# Mutating a minibinder against YqfC

A tyrosine, with its broad aromatic ring and hydrogen-bonding hydroxyl, is the most distinctive residue of this site on YqfC, a putative sporulation protein from Eubacteriales. Around it lie strands that offer both hydrophobic side chains and backbone hydrogen bonds. All structures here are computed, and every verdict on binding is a prediction drawn from a modelled interface, with nothing measured.

Target sequence: MKQEGKGAMKRLPSLYKEAMNHAPFLQFNSNKEVTLDGCRGILEYQKEIIRVNTGAMIIAFKGRGLNIKCLTTSSVVIGGYITAVEFLR

Starting binder, a 94-residue minibinder: GVTVEEEKDENGDPILVLIDKEAGFKGIINKDLEIDIEPPEPSLKGLAEQFEAFLAALKEALAKGSSLTERAYRSLSEIAKNNRENVDKQEALN

Predicted starting complex, target first:
Amino acid sequence: MKQEGKGAMKRLPSLYKEAMNHAPFLQFNSNKEVTLDGCRGILEYQKEIIRVNTGAMIIAFKGRGLNIKCLTTSSVVIGGYITAVEFLR
Amino acid sequence: GVTVEEEKDENGDPILVLIDKEAGFKGIINKDLEIDIEPPEPSLKGLAEQFEAFLAALKEALAKGSSLTERAYRSLSEIAKNNRENVDKQEALN
């Protein structure tokens, strides 16, 4: 079904709209850098693991030499050598 | 401690440079309020302390600062509060 963009968002119930707004978005540059849009906070920060709260889930980035390169109120950029990403509830 | 200097990037857009006189460069805040940091030795408490130091530096710069300084202060207030809350939650579980 084809749905017109702007109108679709305004017609959704507020609960659906809130759930869609909580969906995290990940963009990787190889296994060396990831940008996470939807970051609510940093829960753990170690060279081998960074855990991030997104509201909907916790995302764990595992690897070596991990560091936070950039942070905003809603996003984080993590660099280093990433070996695994786990999605936890 | 950490101080704030207003500068311009390669496109002429305003940025804030955060520098510690002893430790050197600590970070940059751009017009979109993205905070590039010099990676500290990783720890949740260290991250929280670093952003609290940034916040204190921004607070001191408010009187002479641009609108970017004021917006950065408000944004970092939120980030620093969230960092500290997560440190406190982690310690309460231990």

The tyrosine is target Y45, on the strand that also carries I42 and L43. The binder meets this stretch with the loop holding P42 and S43 and with L44 and L47 of helix 1. Binder strand 4 pairs with a second target stretch, through backbone hydrogen bonds from I35 to target L71 and from I37 to target K69. Binder helix 2 reaches both stretches.

Each round mutates the current lead, initially the starting binder, and is compared with it. Mutations always refer to the binder.

## Round 1: P42T and L47M

P42T with L47M is predicted to impair binding severely. In the current lead, loop residue P42 rests against target Y45, Q46 and K47, while binder L47 touches target I42 and Y45. The variant has no reliable pose. Both replacements are more flexible, which may loosen the fit around the tyrosine, but their effects cannot be separated.

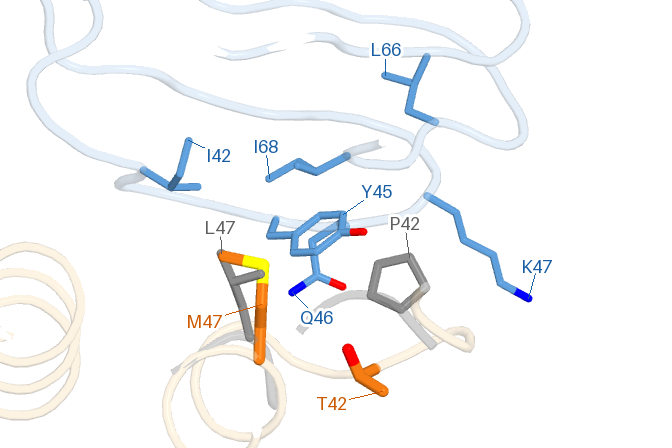
L47M and P42T, overlaid on the earlier pose near target I42, Y45, Q46 and K47, with old side chains gray, new ones orange and target residues blue. Only one of the repeated predictions is pictured each time, with dashes for its possible hydrogen bonds; only those that persist from model to model count as bonds in the text.

## Round 2: E34M and L44Y

With E34M and L44Y, the modelled interface deteriorates sharply. E34, on strand 4, had touched target T72, and L44 had nestled against target I42 and L43. No convincing placement remains to inspect. A tyrosine may be too bulky for the leucine's spot, though the methionine could also contribute.

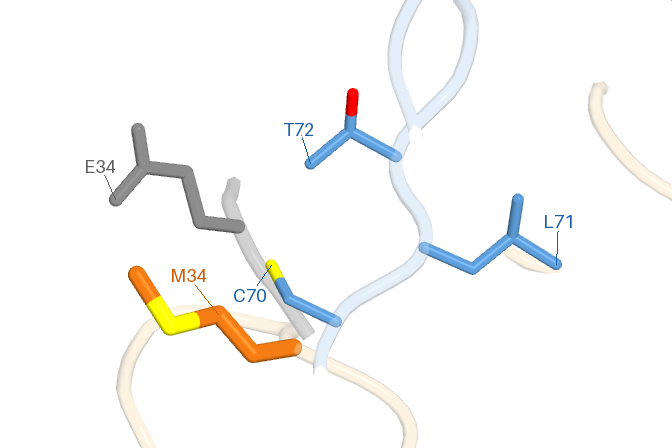
E34M beside target C70, L71 and T72.

## Round 3: L33T and I37D

The predicted effect of L33T and I37D is strongly negative. Binder L33 only grazes target L71 and T72, but I37 lies against target I68 and pairs with the K69 backbone. The variant cannot be placed with confidence. Aspartate puts a charge at a hydrophobic contact and forms strands poorly, making it a plausible culprit.

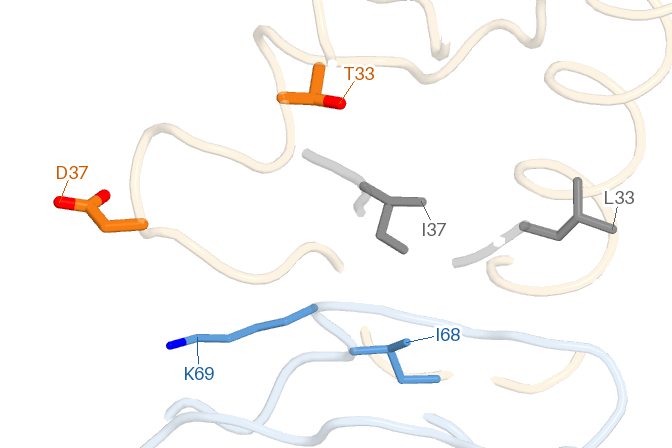
L33T and I37D overlaid on the earlier pose, with target I68 and K69.

## Round 4: F51K and N82Q

F51K and N82Q are heavily disfavored by the calculation, which finds no dependable pose. F51, on helix 1, normally covers target L71, and N82, on helix 2, hydrogen-bonds to the backbone of target R40. Lysine brings charge to a nonpolar contact, while glutamine's extra methylene could misplace the bonding amide.

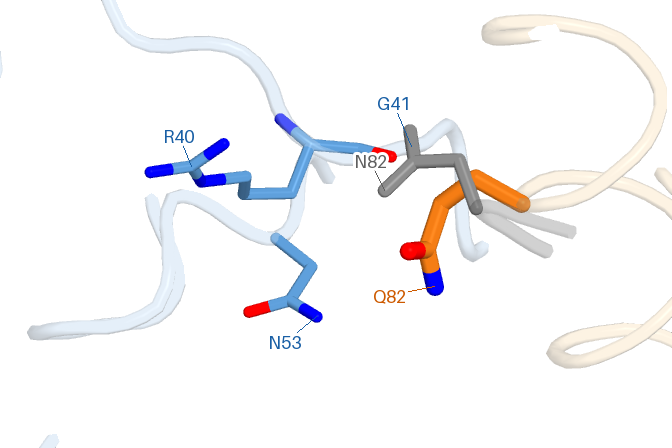
N82Q near target R40, G41 and N53.

## Round 5: L33F and F51E

The pair L33F and F51E is computed to be highly unfavorable. Binder L33's marginal contact and F51's packing against target L71 give way to an uncertain pose. Both charges have now fared badly at position 51, suggesting a need for a nonpolar side chain, although each came with another mutation.

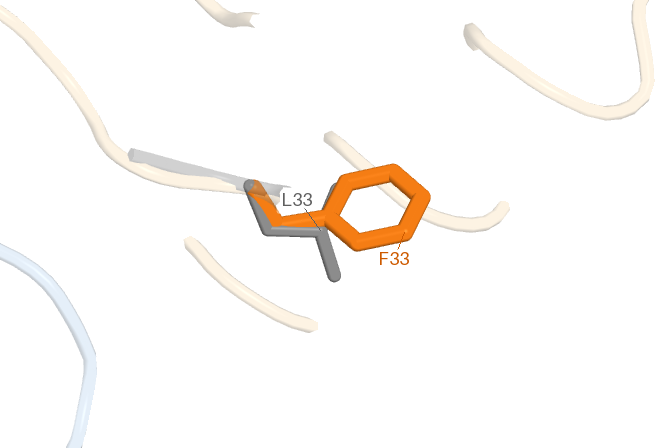
L33F overlaid on the earlier pose, with no target residue near enough to draw.

## Round 6: I37E and L44W

I37E and L44W make the modelled interface deteriorate badly, leaving no trustworthy arrangement. Two aliphatic contacts are altered together: binder I37 on target I68, and binder L44 on target I42 and L43. Glutamate repeats the negative charge tried at 37, and tryptophan demands much more room than leucine. Either might be enough.

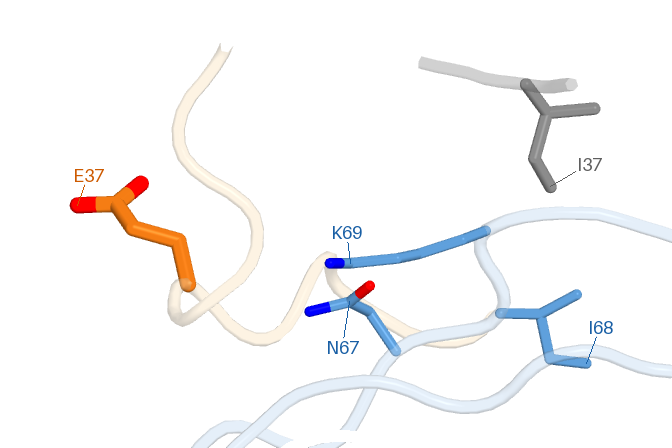
I37E overlaid on the earlier pose beside target N67, I68 and K69.

## Round 7: P42M and N86Y

For P42M and N86Y, the predicted effect is negative and large. Binder P42 had faced target Y45 through K47, while N86, on helix 2, had bonded to the target I42 backbone and touched L43. The variant's position is unresolved. Methionine lacks proline's rigidity, and tyrosine is unlikely to reproduce a short amide's bonding geometry.

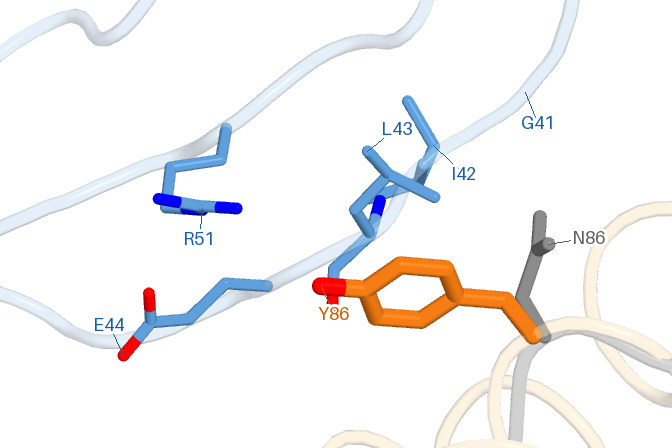
N86Y overlaid on the earlier pose near target G41, I42, L43 and E44.

## Round 8: L44W and S75Y

Together, L44W and S75Y are predicted to impair binding greatly. Binder S75, on helix 2, merely brushes target T73, whereas L44 sits firmly on target I42 and L43. No credible pose emerges. Aromatics at 44 have now fared badly with different partners, strengthening the suspicion that space there is limited.

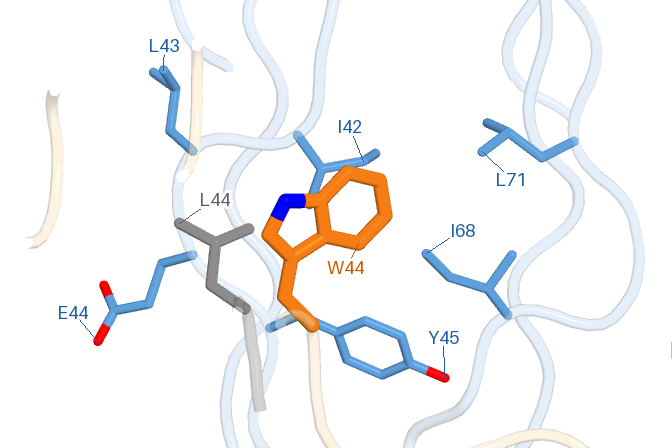
L44W among target I42, L43, E44 and Y45.

## Round 9: P42V and L47I

The calculation strongly disfavors P42V with L47I. Both original residues touch target Y45, and the variant again lacks a reliable pose. Keeping both positions hydrophobic is evidently insufficient. Valine cannot restrain the loop as proline does, and isoleucine branches nearer the helix backbone than leucine, so shape may matter.

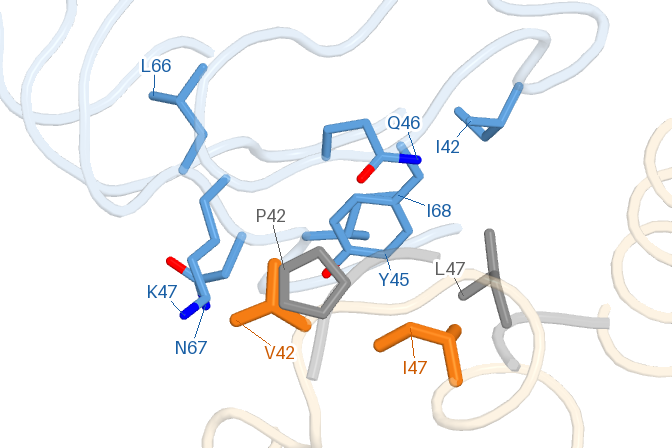
P42V and L47I near target I42, Y45, Q46 and K47.

## Round 10: F51Y and I79W

F51Y and I79W are computed to be very unfavorable. Binder F51 and I79 both contact target L71, with I79 also reaching T72 and T73 from helix 2. An added hydroxyl and a large indole may overcrowd this shared patch, but the pose is too uncertain to show it. The starting binder remains the current lead.

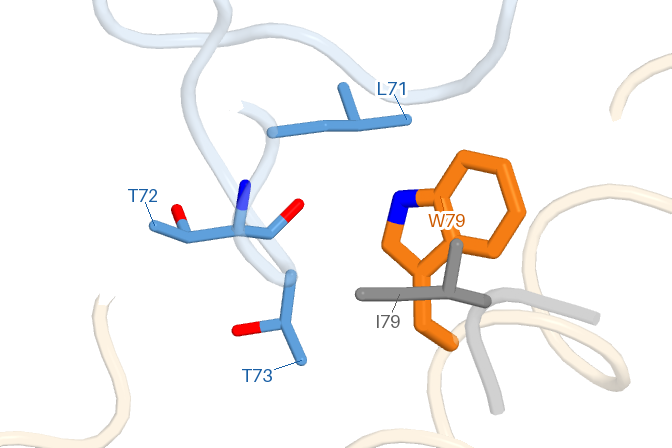
I79W next to target L71, T72 and T73.

## Round 11: E34W and D36E

With E34W and D36E, the modelled interface improves. Where binder E34 touched only target T72, W34 spreads over M9, L12, C70, L71, T72, S75, V76 and V77. Position 36, also on strand 4, trades faint contact with target K69 and C70 for packing on M9.

The pose shifts. Binder I37 loses its target I68 contact and K69 hydrogen bond, P40 replaces P39 against target N67, and E41 gains a backbone hydrogen bond to target Y45. Burying the broad indole plausibly helps, though neither mutation is tested alone. Both enter the current lead.

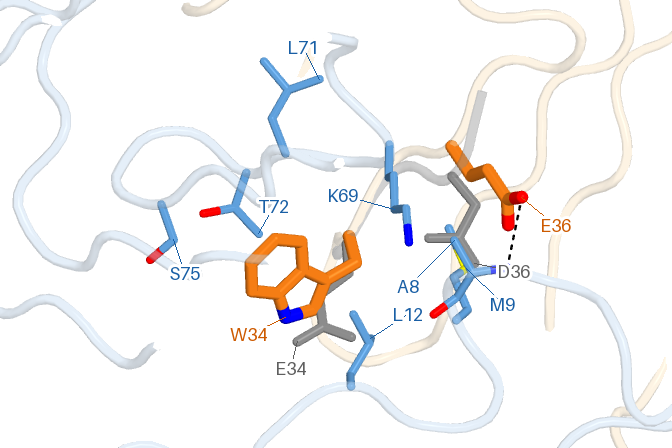
E34W and D36E, with the old binder overlaid on the new pose, near target M9, L12, L71, T72 and S75.

## Round 12: L33F and E41A

The predicted effect of L33F and E41A is negative. Binder F33 skims target L71 and T72 just as leucine did, and loop residue A41 keeps the backbone hydrogen bond to target Y45. Other contacts even appear, including the bond between binder I37 and target K69. The contacts do not explain the decline, and neither mutation is kept.

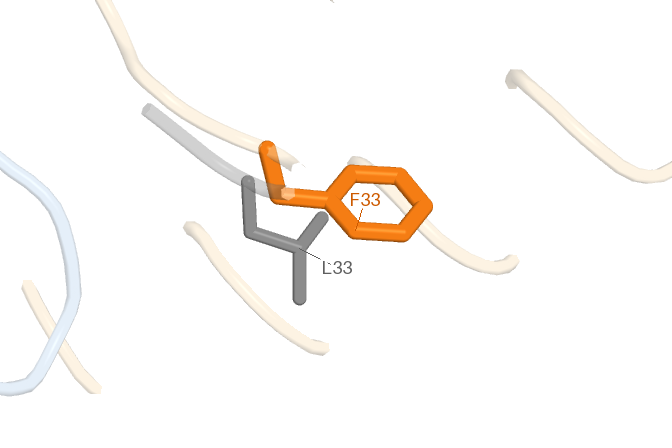
L33F, with no target residue close enough to be shown.

## Round 13: I35L and E78N

I35L combined with E78N is predicted to impair binding substantially. Binder L35 preserves the backbone pairing with target L71, but N78, on helix 2, loses glutamate's contact with target T73. Asparagine may be too short, and leucine suits strands less well than isoleucine. A new contact between binder E36 and target C70 does not rescue the pair.

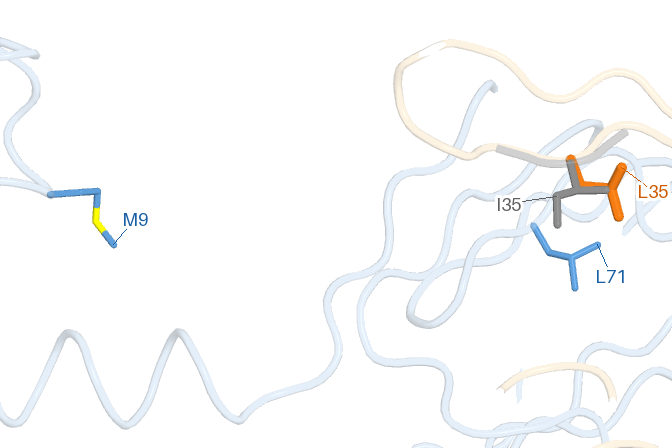
I35L with target M9 and L71.

## Round 14: I28T and W34Y

I28T and W34Y are disfavored by the calculation. On binder strand 3, T28 gives up isoleucine's contact with target M9. Y34 retains only target C70 and T72 from tryptophan's wide footprint, and the pose shifts. Lost hydrophobic packing is a reasonable explanation, but it could stem from either position. The current lead keeps I28 and W34.

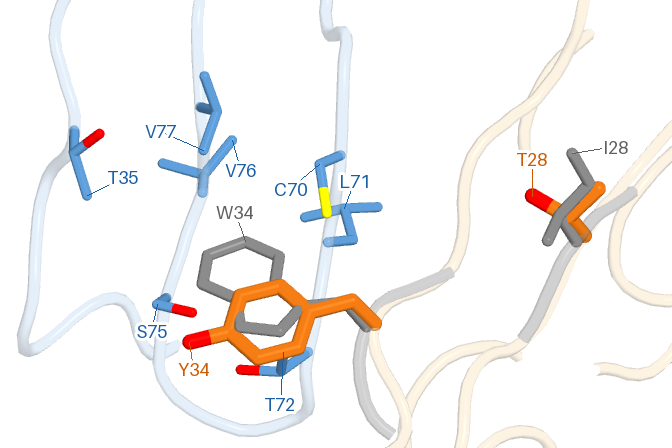
W34Y and I28T near target C70, L71, T72, S75, V76 and V77.

## Round 15: E7D and N83L

The combination of E7D and N83L is computed to be favorable. Position 7, on binder strand 1, has no stable target contact before or after. N83 had none either, but L83 now reaches from helix 2 to target I42. Leucine against isoleucine is a natural hydrophobic match and the likelier source of the gain, though it is not isolated. Both mutations are carried forward.

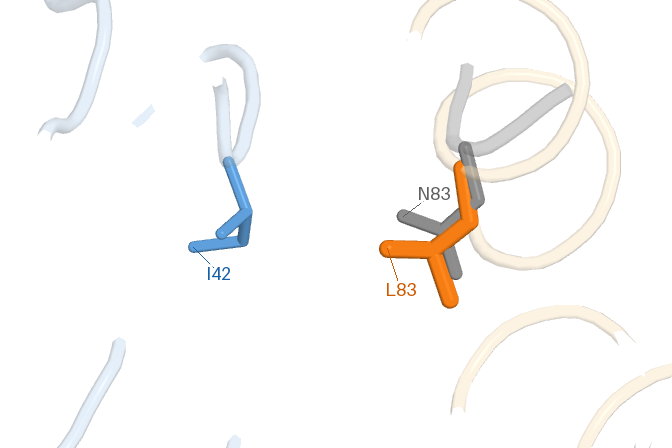
N83L beside target I42.

## Round 16: W34K and P39E

W34K and P39E are predicted to improve binding. Binder W34, which in the current lead covers target C70 through T72 and S75 through V77, becomes a lysine touching only C70 and T72. In the loop, P39 had no lasting contact, whereas E39 packs against target Y45 and hydrogen-bonds to it. Binder P42 regains target Y45, Q46 and K47, while P40 leaves target N67.

A carboxylate is a good partner for a tyrosine hydroxyl, so better engagement of Y45 may outweigh the smaller footprint at 34. Lysine's own contribution is unknown. Both join the current lead.

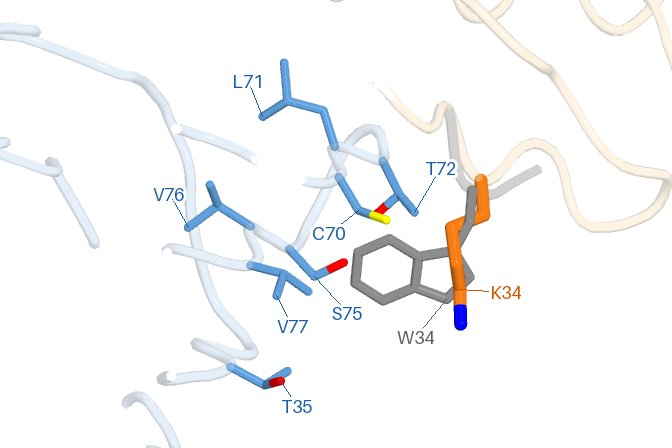
W34K near target C70, L71, T72, S75, V76 and V77.

## Round 17: L47Y and S75G

Under L47Y and S75G, the modelled interface deteriorates markedly. Binder L47 touched only target Y45. Y47 adds target I68 and L71 and a hydrogen bond to the I68 backbone, yet binder E39 loses its hold on target Y45. G75 grazes target T73 as serine did. The new ring may disturb the arrangement around Y45, and glycine may destabilize helix 2. Both are discarded.

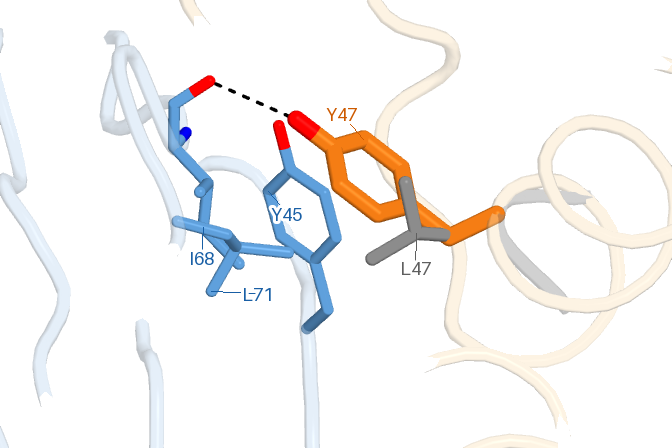
L47Y among target Y45, I68 and L71.

## Round 18: I35F and L44Y

I35F with L44Y has a strongly negative predicted effect. Binder F35 maintains the backbone bond to target L71. Y44 stays on target I42 and bonds to its backbone, but exchanges L43 for Y45. Despite gains elsewhere, binder E39 and P42 both lose target Y45. Crowding by an aromatic would fit every result at 44, although I35F may share responsibility. The current lead stands.

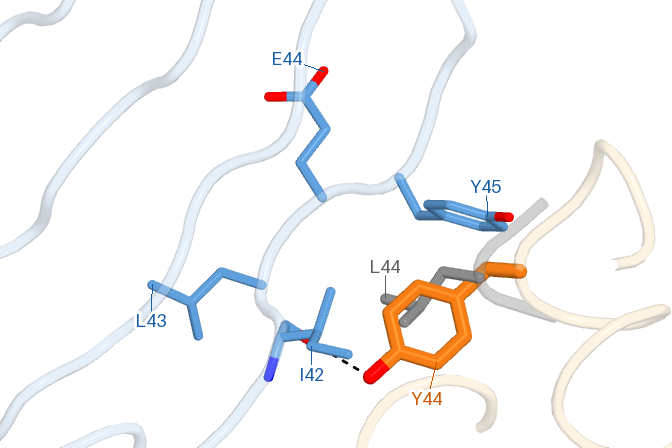
L44Y beside target I42, L43, E44 and Y45.

## The final design

The best design overall comes from round 16 and carries E7D, E34K, D36E, P39E and N83L. Its modelled interface is confident and greatly improved over the start.

Final sequence: GVTVEEDKDENGDPILVLIDKEAGFKGIINKDLKIEIEEPEPSLKGLAEQFEAFLAALKEALAKGSSLTERAYRSLSEIAKNLRENVDKQEALN

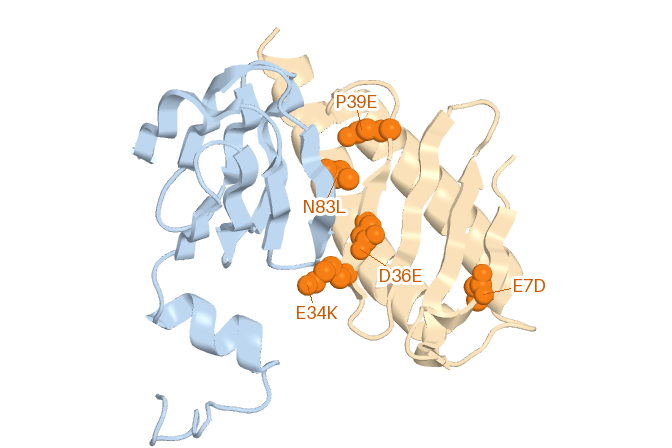
The whole final complex, with the target pale blue, the binder pale orange and side chains that differ from the start as orange spheres.

## What this target wants from a binder

The predictions favor surrounding target Y45 with a hydrogen-bonding glutamate at binder 39, proline at 42, a backbone bond from S43 and leucine at 47. Target I42 suits aliphatic partners, leucines at binder 44 and 83, while asparagines at 82 and 86 bond to the backbone of target R40 and I42.

Along the other stretch, the models favor keeping binder I35 and I37 paired with target L71 and K69, F51 on target L71, I79 on target T72 and T73, and E78 on target T73. Binder E36 rests on target C70. Position 34 appears more permissive, since both tryptophan and lysine feature in favored pairs.

The predictions argue against aromatics at binder 44 and 47, acidic residues at 37, charges at 51 and replacing P42. Because every mutation came with a partner, these preferences are inferences. Added contacts alone are a poor guide: in the models, variants that gained them while loosening the grip on target Y45 fared much worse.